# Fitting a nanobody to a ClpX-type ZB domain-containing protein

How can a few flexible loops grip a surface that mixes oily side chains with charged ones? Burying the first pays only if the shapes match, while burying the second strips away water that a polar partner must replace. Our target, a ClpX-type ZB domain-containing protein from Bacilli, poses this problem across several helices and loops.

Target sequence: MNNELAGLYECFNKDGIALFTDKLIEFINKYEYVFSKFVFKDTLEAIKKFDSIDFYLGTSEDNLEAMVFHYSGQMKKATEEEICYNVIHLIWDIATFMTQEVCPSCQDENLKIASSIDGTKIYKTCDNCLITILNNEFIDRPQEMISATKEQVNKIV

Starting nanobody: QVQLVETGGGLVQAGGSLRLSCATSGFAFSLNHMGWYRQAPGKERELVASITDGGRTNYADSVKGRFTISRDNAKNTISLEMNSLKPDDTAVYYCNILPYRFAIKQNWGQGTQVTVSS

The predicted pose of the binder on its target:
């Protein structure tokens, strides 16, 4: 598990973002039993079905390269929990589109576009202060949100 | 298994202060955003303060300037300093992991009762 993930991270520059993302999803599928200890069932089932072609990139390639490089050495000695959190957070940062709209609460981050598990609700949310907006109204953050697809993002932007 | 133990609640006069503490175990504390929530009788649980894994804080408008969240990654604890307490702050206070990315499992502790008398 550890050495396999570290190998995926070391290949980031050779593979590029799309292939790297699909390999991370394959890694999640291979180790589903481990991920299910830490990630809600419906969220994990949704992530397992992600295809990189369906998502706009959520961060710059330079920022992603820096994050992957920073974590690559750590994964060789990481616990199962640390691996699961790192992989899940990285998928979120890759696949969850960041708009140019500044968060009205903290004014430090741009809002991201997320979806309900069933795809019927499209949210704007802030990774810093966790405000969540649905239909131009502030709501309590749902327990489960997933990355919005290109199709869903295009309906809002 | 995730465990969260809240302490430091009690009865206090309006204008008084309390410091809540949350001892955590069973997860990678330093990699997670953390929050303090509260639930008054007959109301929904609400987030009152949050702290990122990097130490950035955010507060609900109702507590800004009065409450301070902090974390100690060496001890796997978070704290909430509550000053200038008002009767409206009366609630059970809970700590938890803050799910800002994909949802991770939340396990709720028993909480700690804060009662502010006038």
């Amino acid at each position: 598990m550890n050495n396999e993930l570290a190998g995926l991270y070391e290949c980031f520059n050779k593979d590029g973002i799309a292939l790297f993302t699909d390999k991370l999803i394959e890694f999640i599928n291979k180790y589903e039993y481990v991920f299910s200890k830490f990630v809600f069932k419906d969220t994990l089932e949704a992530i397992k079905k992600f295809d990189s072609i369906d998502f706009y990139l959520g961060t710059s390639e330079d920022n992603l390269e820096a994050m992957v490089f920073h974590y690559s050495g750590q994964m060789k000695k990481a616990t199962e929990e640390e691996i699961c959190y790192n992989v899940i957070h990285l998928i979120w940062d890759i696949a969850t589109f960041m708009t140019q709209e500044v968060c009205p609460s903290c004014q430090d981050e741009n809002l991201k576009i997320a979806s309900s598990i069933d795809g019927t609700k499209i949210y704007k949310t802030c990774d810093n202060c966790l405000i969540t907006i649905l239909n131009n109204e502030f709501i309590d953050r749902p327990q489960e949100m997933i990355s919005a697809t290109k199709e869903q993002v295009n309906k809002i932007v | 298994q995730v465990q969260l133990v809240e302490t430091g609640g009690g009865l206090v006069q309006a204008g008084g202060s309390l410091r809540l503490s949350c001892a955590t175990s069973g997860f990678a504390f330093s990699l997670n955003h953390m929050g303090w929530y509260r639930q008054a009788p007959g109301k929904e649980r609400e987030l009152v303060a949050s702290i990122t894994d990097g130490g950035r804080t955010n507060y609900a408008d109702s507590v800004k300037g009065r409450f301070t969240i902090s974390r100690d990654n060496a001890k796997n604890t978070i704290s909430l300093e509550m000053n200038s307490l008002k009767p409206d702050d009366t609630a059970v206070y809970y700590c938890n992991i803050l799910p800002y990315r994909f949802a991770i499992k939340q396990n709720w502790g028993q909480g700690t009762q804060v009662t502010v008398s006038s």

Plausible as they may seem, all structures and binding effects here are computed, not measured. Each step mutates the incumbent, the best binder so far. Numbering runs sequentially along each chain, not by an antibody scheme.

## Step 1: Gly26→Arg

The binder's Gly26 lies in CDR1, with no contacts we can trust because the starting design has no reliable pose. Swap in arginine and the nanobody ends up a stronger predicted binder, becoming the incumbent. Arg26 makes no consistent contact with the target, so contacts do not explain the gain.

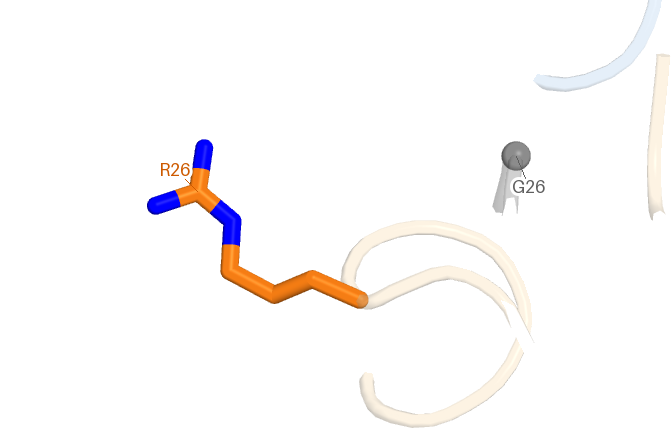
Gly26→Arg, with the old binder overlaid on the new pose and no target residue near enough to draw; close-ups show old side chains in gray, new ones in orange and target residues in blue. These views use one predicted model apiece and draw its polar contacts as dashes; only those that persist from model to model count as bonds in the text.

## Step 2: Arg101→Gly

In CDR3, Arg101 rests against the target's His89 and Trp92, forms a salt bridge with Asp93 and has a backbone hydrogen bond to Arg141. Glycine here is predicted to favor binding and is carried forward.

Only the backbone bond survives. However, the binder's Tyr100 moves onto His89 and Trp92, and its Ala103 gains a backbone bond with the target's Phe40. Removing the long side chain probably lets the loop settle better, outweighing the salt bridge and smaller losses elsewhere.

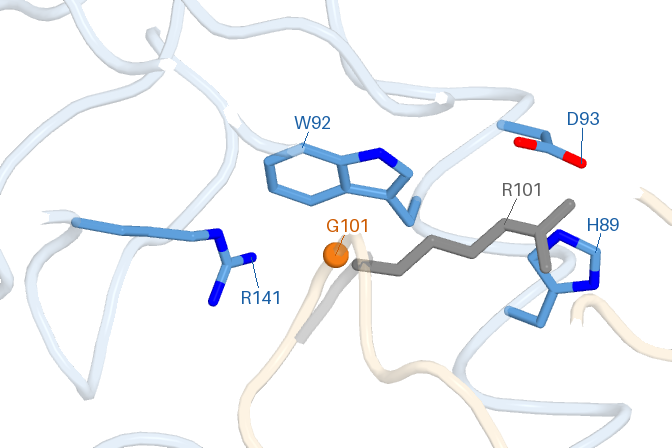
Arg101→Gly beside the target's His89, Trp92, Asp93 and Arg141.

## Step 3: Leu31→Ser and Ile97→Leu

Leu31 in CDR1 touches the target's Tyr71 and Gln74, while Ile97 in CDR3 touches Tyr85. In silico, the pair should leave affinity about unchanged, so the incumbent stays. Ser31 has no lasting partner, and Leu97 still meets Tyr85. Leu31's packing seems dispensable here, unless the mutations offset each other.

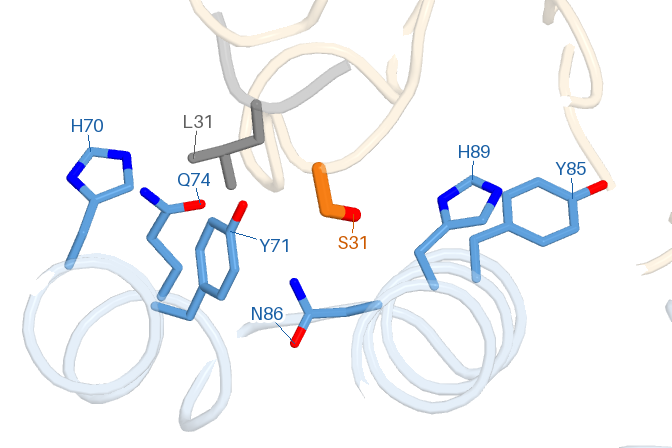
Leu31→Ser near the target's Tyr71 and Gln74.

## Step 4: Tyr100→Trp and Gly101→Tyr

The binder's Tyr100 lies against the target's His89, Trp92 and Asp127, and both it and Gly101 make backbone bonds to Arg141. For this variant, we'd expect weaker binding than the incumbent's, and it is dropped.

Trp100 loses Trp92, while Tyr101 gives up its backbone bond and contacts Ile88, His89 and Trp92. Like Arg101 earlier, it may compete with its neighbor for that surface, though neither mutation is tested alone.

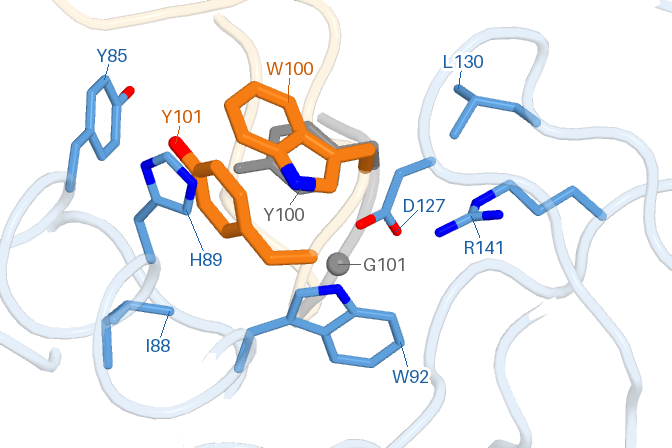
Tyr100→Trp and Gly101→Tyr around the target's Ile88, His89, Trp92, Asp127 and Arg141.

## Step 5: Arg56→Lys and Asn58→Lys

These CDR2 residues touch target loops, Arg56 at Asp108 and Asn58 at Cys129. With both lysines in place, predicted binding is about the same, and neither is kept. Lys56 forms a salt bridge with Asp108, while Lys58 only grazes Cys129. The new ion pair may do little more than repay the cost of displacing water.

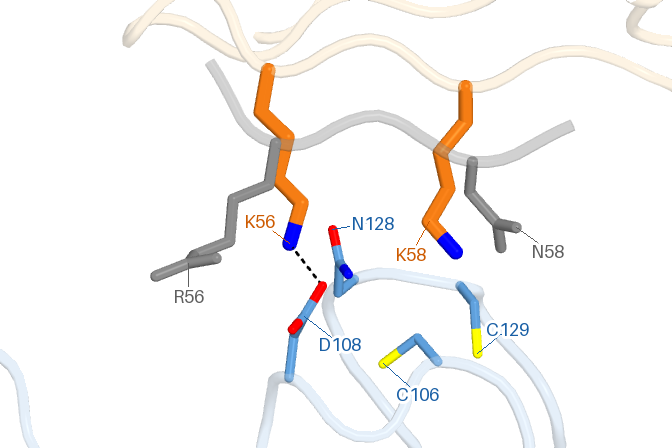
Arg56→Lys and Asn58→Lys near the target's Asp108 and Cys129.

## Step 6: Ala28→Lys

Ala28 in CDR1 just brushes the target's Glu82. Swap in lysine and the modelled binder ends up level with the incumbent, which stays. Lys28 makes a backbone hydrogen bond to Glu82 but no salt bridge, so its charge apparently goes unused.

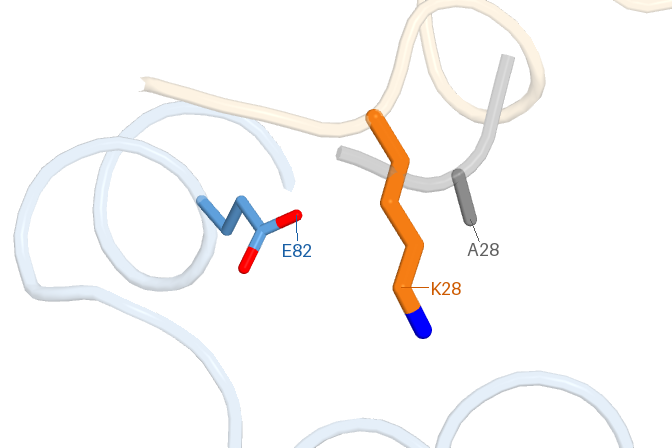
Ala28→Lys beside the target's Glu82.

## Step 7: Lys105→Arg

Lys105 in CDR3 lies along the target's Phe38, Val39 and Phe40, hydrogen-bonds to the backbone of Ser36 and pairs backbone to backbone with Phe38. Arginine has a neutral predicted influence on binding and is not adopted.

It keeps the Phe38 pairing and both phenylalanine contacts, loses Ser36 and Val39, and adds a backbone bond to Tyr85. Either long side chain seems able to cover these rings.

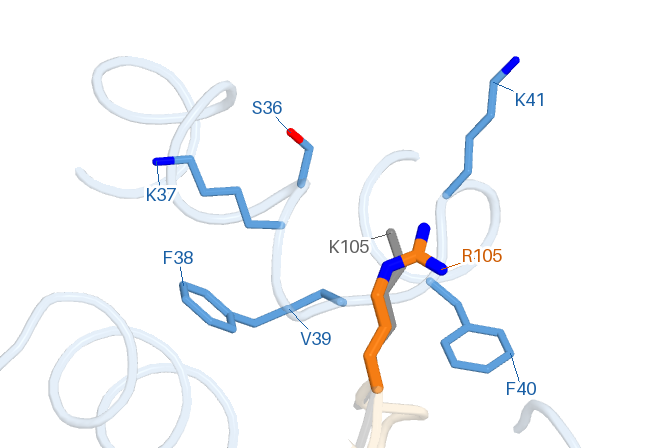
Lys105→Arg along the target's Ser36, Phe38, Val39 and Phe40.

## Step 8: Tyr100→Asn

The binder's Tyr100 still covers the target's His89, Trp92 and Asp127, with a backbone bond to Arg141. In silico, asparagine should not appreciably alter affinity, and tyrosine stays.

Asn100 retains only Asp127. The contacts do not explain this tolerance, but it suggests that step 2 owed more to removing arginine than to repositioning the tyrosine ring.

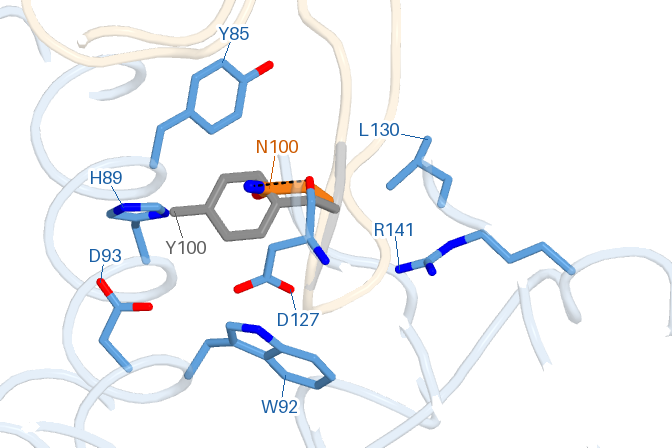
Tyr100→Asn near the target's His89, Trp92, Asp127 and Arg141.

## Step 9: Phe102→Met

Phe102 in CDR3 occupies a largely hydrophobic target pocket lined by Thr43, Ile47, Phe50, Ile88, Ile91, Trp92 and Ile146. For the methionine variant, we'd expect weaker binding, so the incumbent holds.

Met102 reaches all of these except Thr43, and the binder's Ala103 loses its backbone bond with Phe40. A flexible chain probably fills the pocket less snugly than a flat, rigid ring.

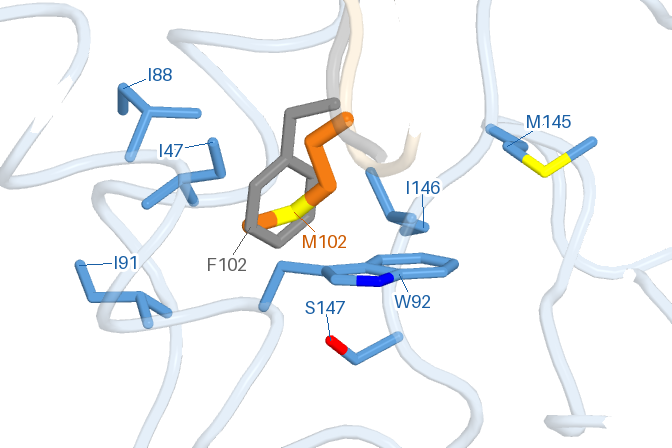
Phe102→Met among the target's Ile47, Ile88, Ile91, Trp92 and Ile146.

## Step 10: Ile104→Trp

Ile104 in CDR3 touches only the target's Tyr85. With tryptophan in place, predicted binding is about the same, and the incumbent is unchanged. Trp104 spreads over Phe38, Val39, Glu81, Cys84 and Tyr85, while the binder's Ala103 again loses its backbone bond with Phe40. Gains and losses may simply cancel.

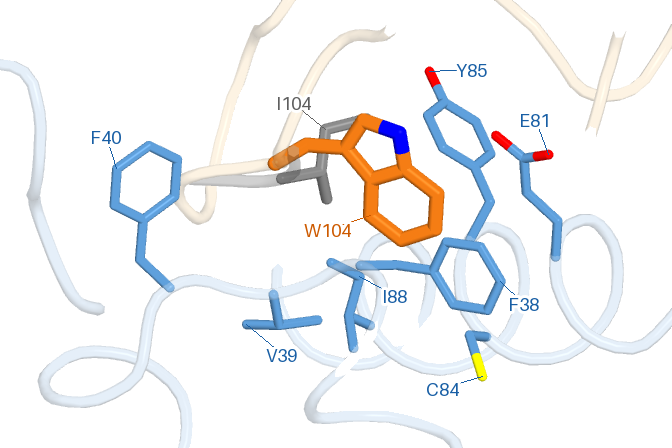
Ile104→Trp against the target's Phe38, Val39, Glu81, Cys84 and Tyr85.

## Step 11: Asn32→Leu and Ile104→Trp

Asn32 in CDR1 and Ile104 in CDR3 both lean on the target's Tyr85. Swap in leucine and tryptophan, and the nanobody ends up a far stronger predicted binder. It becomes the incumbent.

Leu32 stays on Tyr85, while Trp104 covers Phe38, Glu81, Cys84, Tyr85 and Ile88. The binder's His33 and Leu98 gain backbone bonds to Tyr85, although its Gly101 and Ala103 lose theirs to Arg141 and Phe40.

Leucine plausibly suits the aromatic ring better than a polar amide does. Since Trp104 alone was neutral, Leu32 evidently matters, but we cannot tell whether it would suffice by itself.

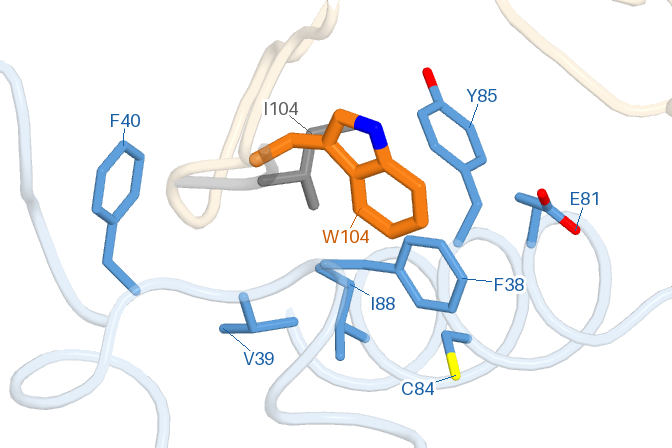
Ile104→Trp, made together with Asn32→Leu, against the target's Phe38, Glu81, Cys84, Tyr85 and Ile88.

## Step 12: Leu98→Ile

Leu98 in CDR3 contacts the target's Leu130 and makes a backbone bond to Tyr85. Isoleucine is predicted to disfavor binding and is discarded. The bond persists, but the Leu130 contact disappears. Branching closer to the backbone probably puts the same bulk in a less useful place.

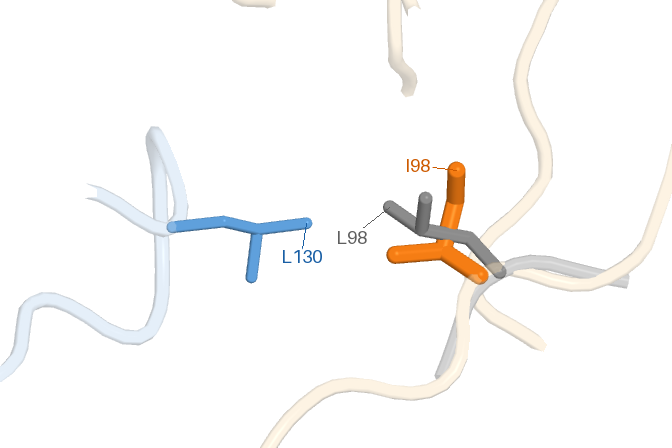
Leu98→Ile beside the target's Leu130.

## Step 13: Phe102→Ile and Ala103→Pro

The binder's Phe102 fills the hydrophobic pocket, and its Ala103 touches the target's Phe40 and Glu144. In silico, the pair should lower affinity sharply, so the incumbent stays.

Ile102 loses Thr43, Phe50 and Ile91, while Pro103 keeps Phe40 and trades Glu144 for Gln143 and Met145. An underfilled pocket or a constrained backbone could be responsible, and this variant cannot separate the two.

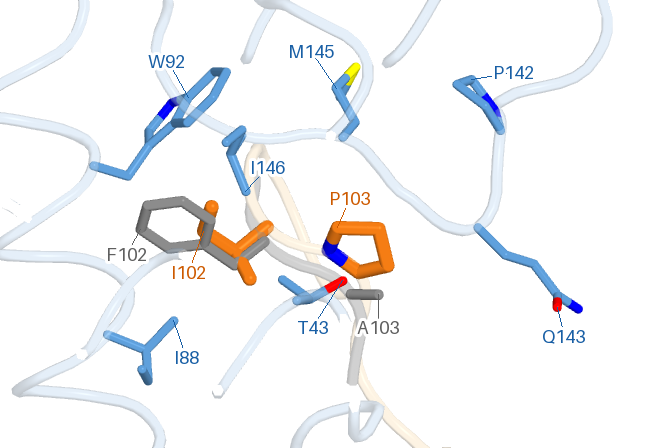
Phe102→Ile and Ala103→Pro near the target's Thr43, Ile88, Trp92, Gln143 and Met145.

## Step 14: Phe102→Ile

Now only the binder's pocket residue, Phe102, changes. For this variant, we'd expect far weaker binding than the incumbent's, and it is set aside.

Ile102 touches just the target's Ile47, Ile88 and Trp92, so this mutation suffices for a large predicted loss. Together with methionine, it suggests that the pocket needs the ring's size and shape as well as its hydrophobicity.

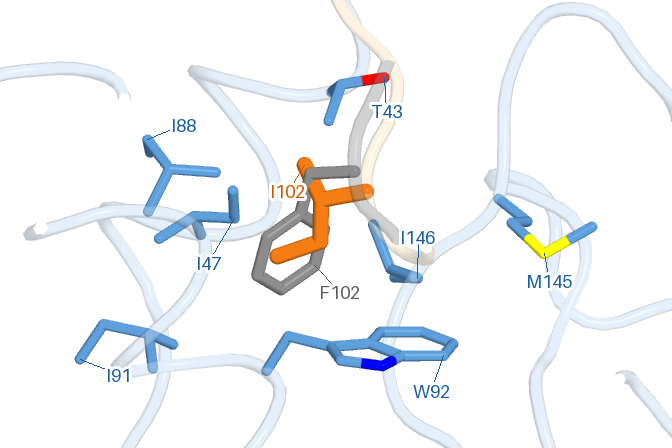
Phe102→Ile among the target's Thr43, Ile47, Ile88, Ile91, Trp92 and Ile146.

## Step 15: Ala103→Pro

Here only Ala103 changes, at its contact with the target's Phe40 and Glu144. With proline in place, predicted binding is weaker, though less severely than with Ile102, and alanine stays.

Pro103 again meets Phe40, Gln143 and Met145. The binder's His33 loses its bond to Tyr85, and its Trp104 leaves Ile88, so proline's rigid backbone may disturb the surrounding fit.

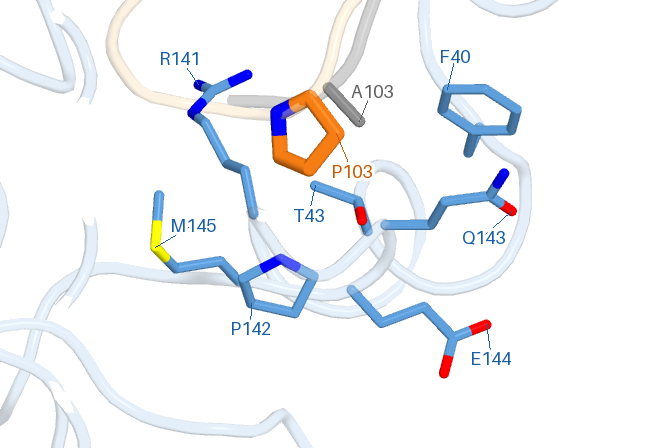
Ala103→Pro beside the target's Phe40, Gln143, Glu144 and Met145.

## Step 16: Trp104→Leu

The binder's Trp104 spans the target's Phe38, Glu81, Cys84, Tyr85 and Ile88. Swap in leucine and the nanobody ends up a far weaker predicted binder, so tryptophan stays.

Leu104 reaches only Tyr85 and Ile88, apparently too small to bridge the patch. Yet tryptophan was no better than isoleucine in step 10, which suggests that its value depends on Leu32.

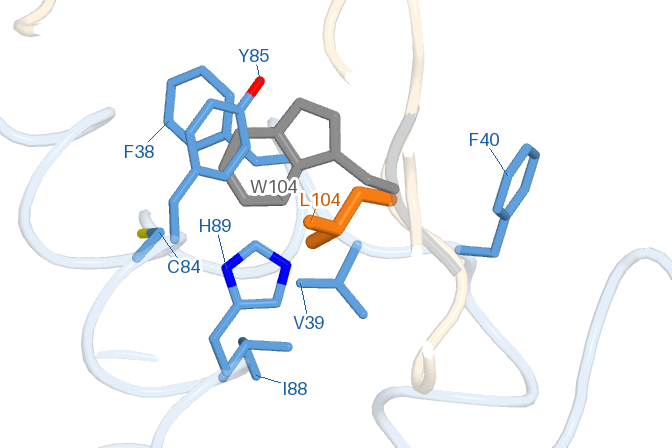
Trp104→Leu near the target's Phe38, Cys84, Tyr85 and Ile88.

## What this target wants

The best design comes from step 11 and carries Gly26→Arg, Asn32→Leu, Arg101→Gly and Ile104→Trp. It has a confidently modelled interface and is predicted to bind far better than the start.

Final nanobody: QVQLVETGGGLVQAGGSLRLSCATSRFAFSLLHMGWYRQAPGKERELVASITDGGRTNYADSVKGRFTISRDNAKNTISLEMNSLKPDDTAVYYCNILPYGFAWKQNWGQGTQVTVSS

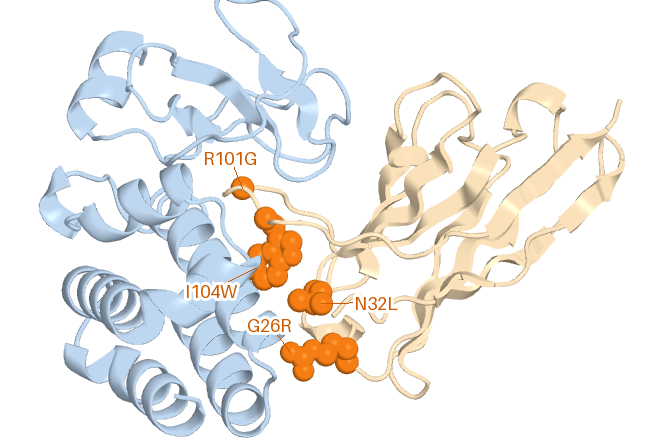
The final complex, with the target pale blue, the binder pale orange and side chains that differ from the start as orange spheres.

The predictions favor an interface built around two target features. The pocket lined by Ile47, Phe50, Ile91 and Trp92 prefers the binder's aromatic Phe102 to either aliphatic replacement. The helix surface around Tyr85 favors hydrophobic Leu32 together with broad Trp104, supported by backbone bonds from His33 and Leu98.

Nearby, the models favor leucine at binder position 98 to reach the target's Leu130, glycine at 101 and alanine at 103. Arg26 is also favored and, in the final complex, forms a salt bridge with the target's Glu81. Binder positions 28, 31, 56, 58, 97, 100 and 105 tolerate the changes tried, though only before Leu32 and Trp104 are present.

The predictions argue against bulk at 101, isoleucine at 98, proline at 103 and replacing the rings at 102 or 104 with smaller aliphatic chains. They favor close hydrophobic fit at these anchors over additional lysines at the edges.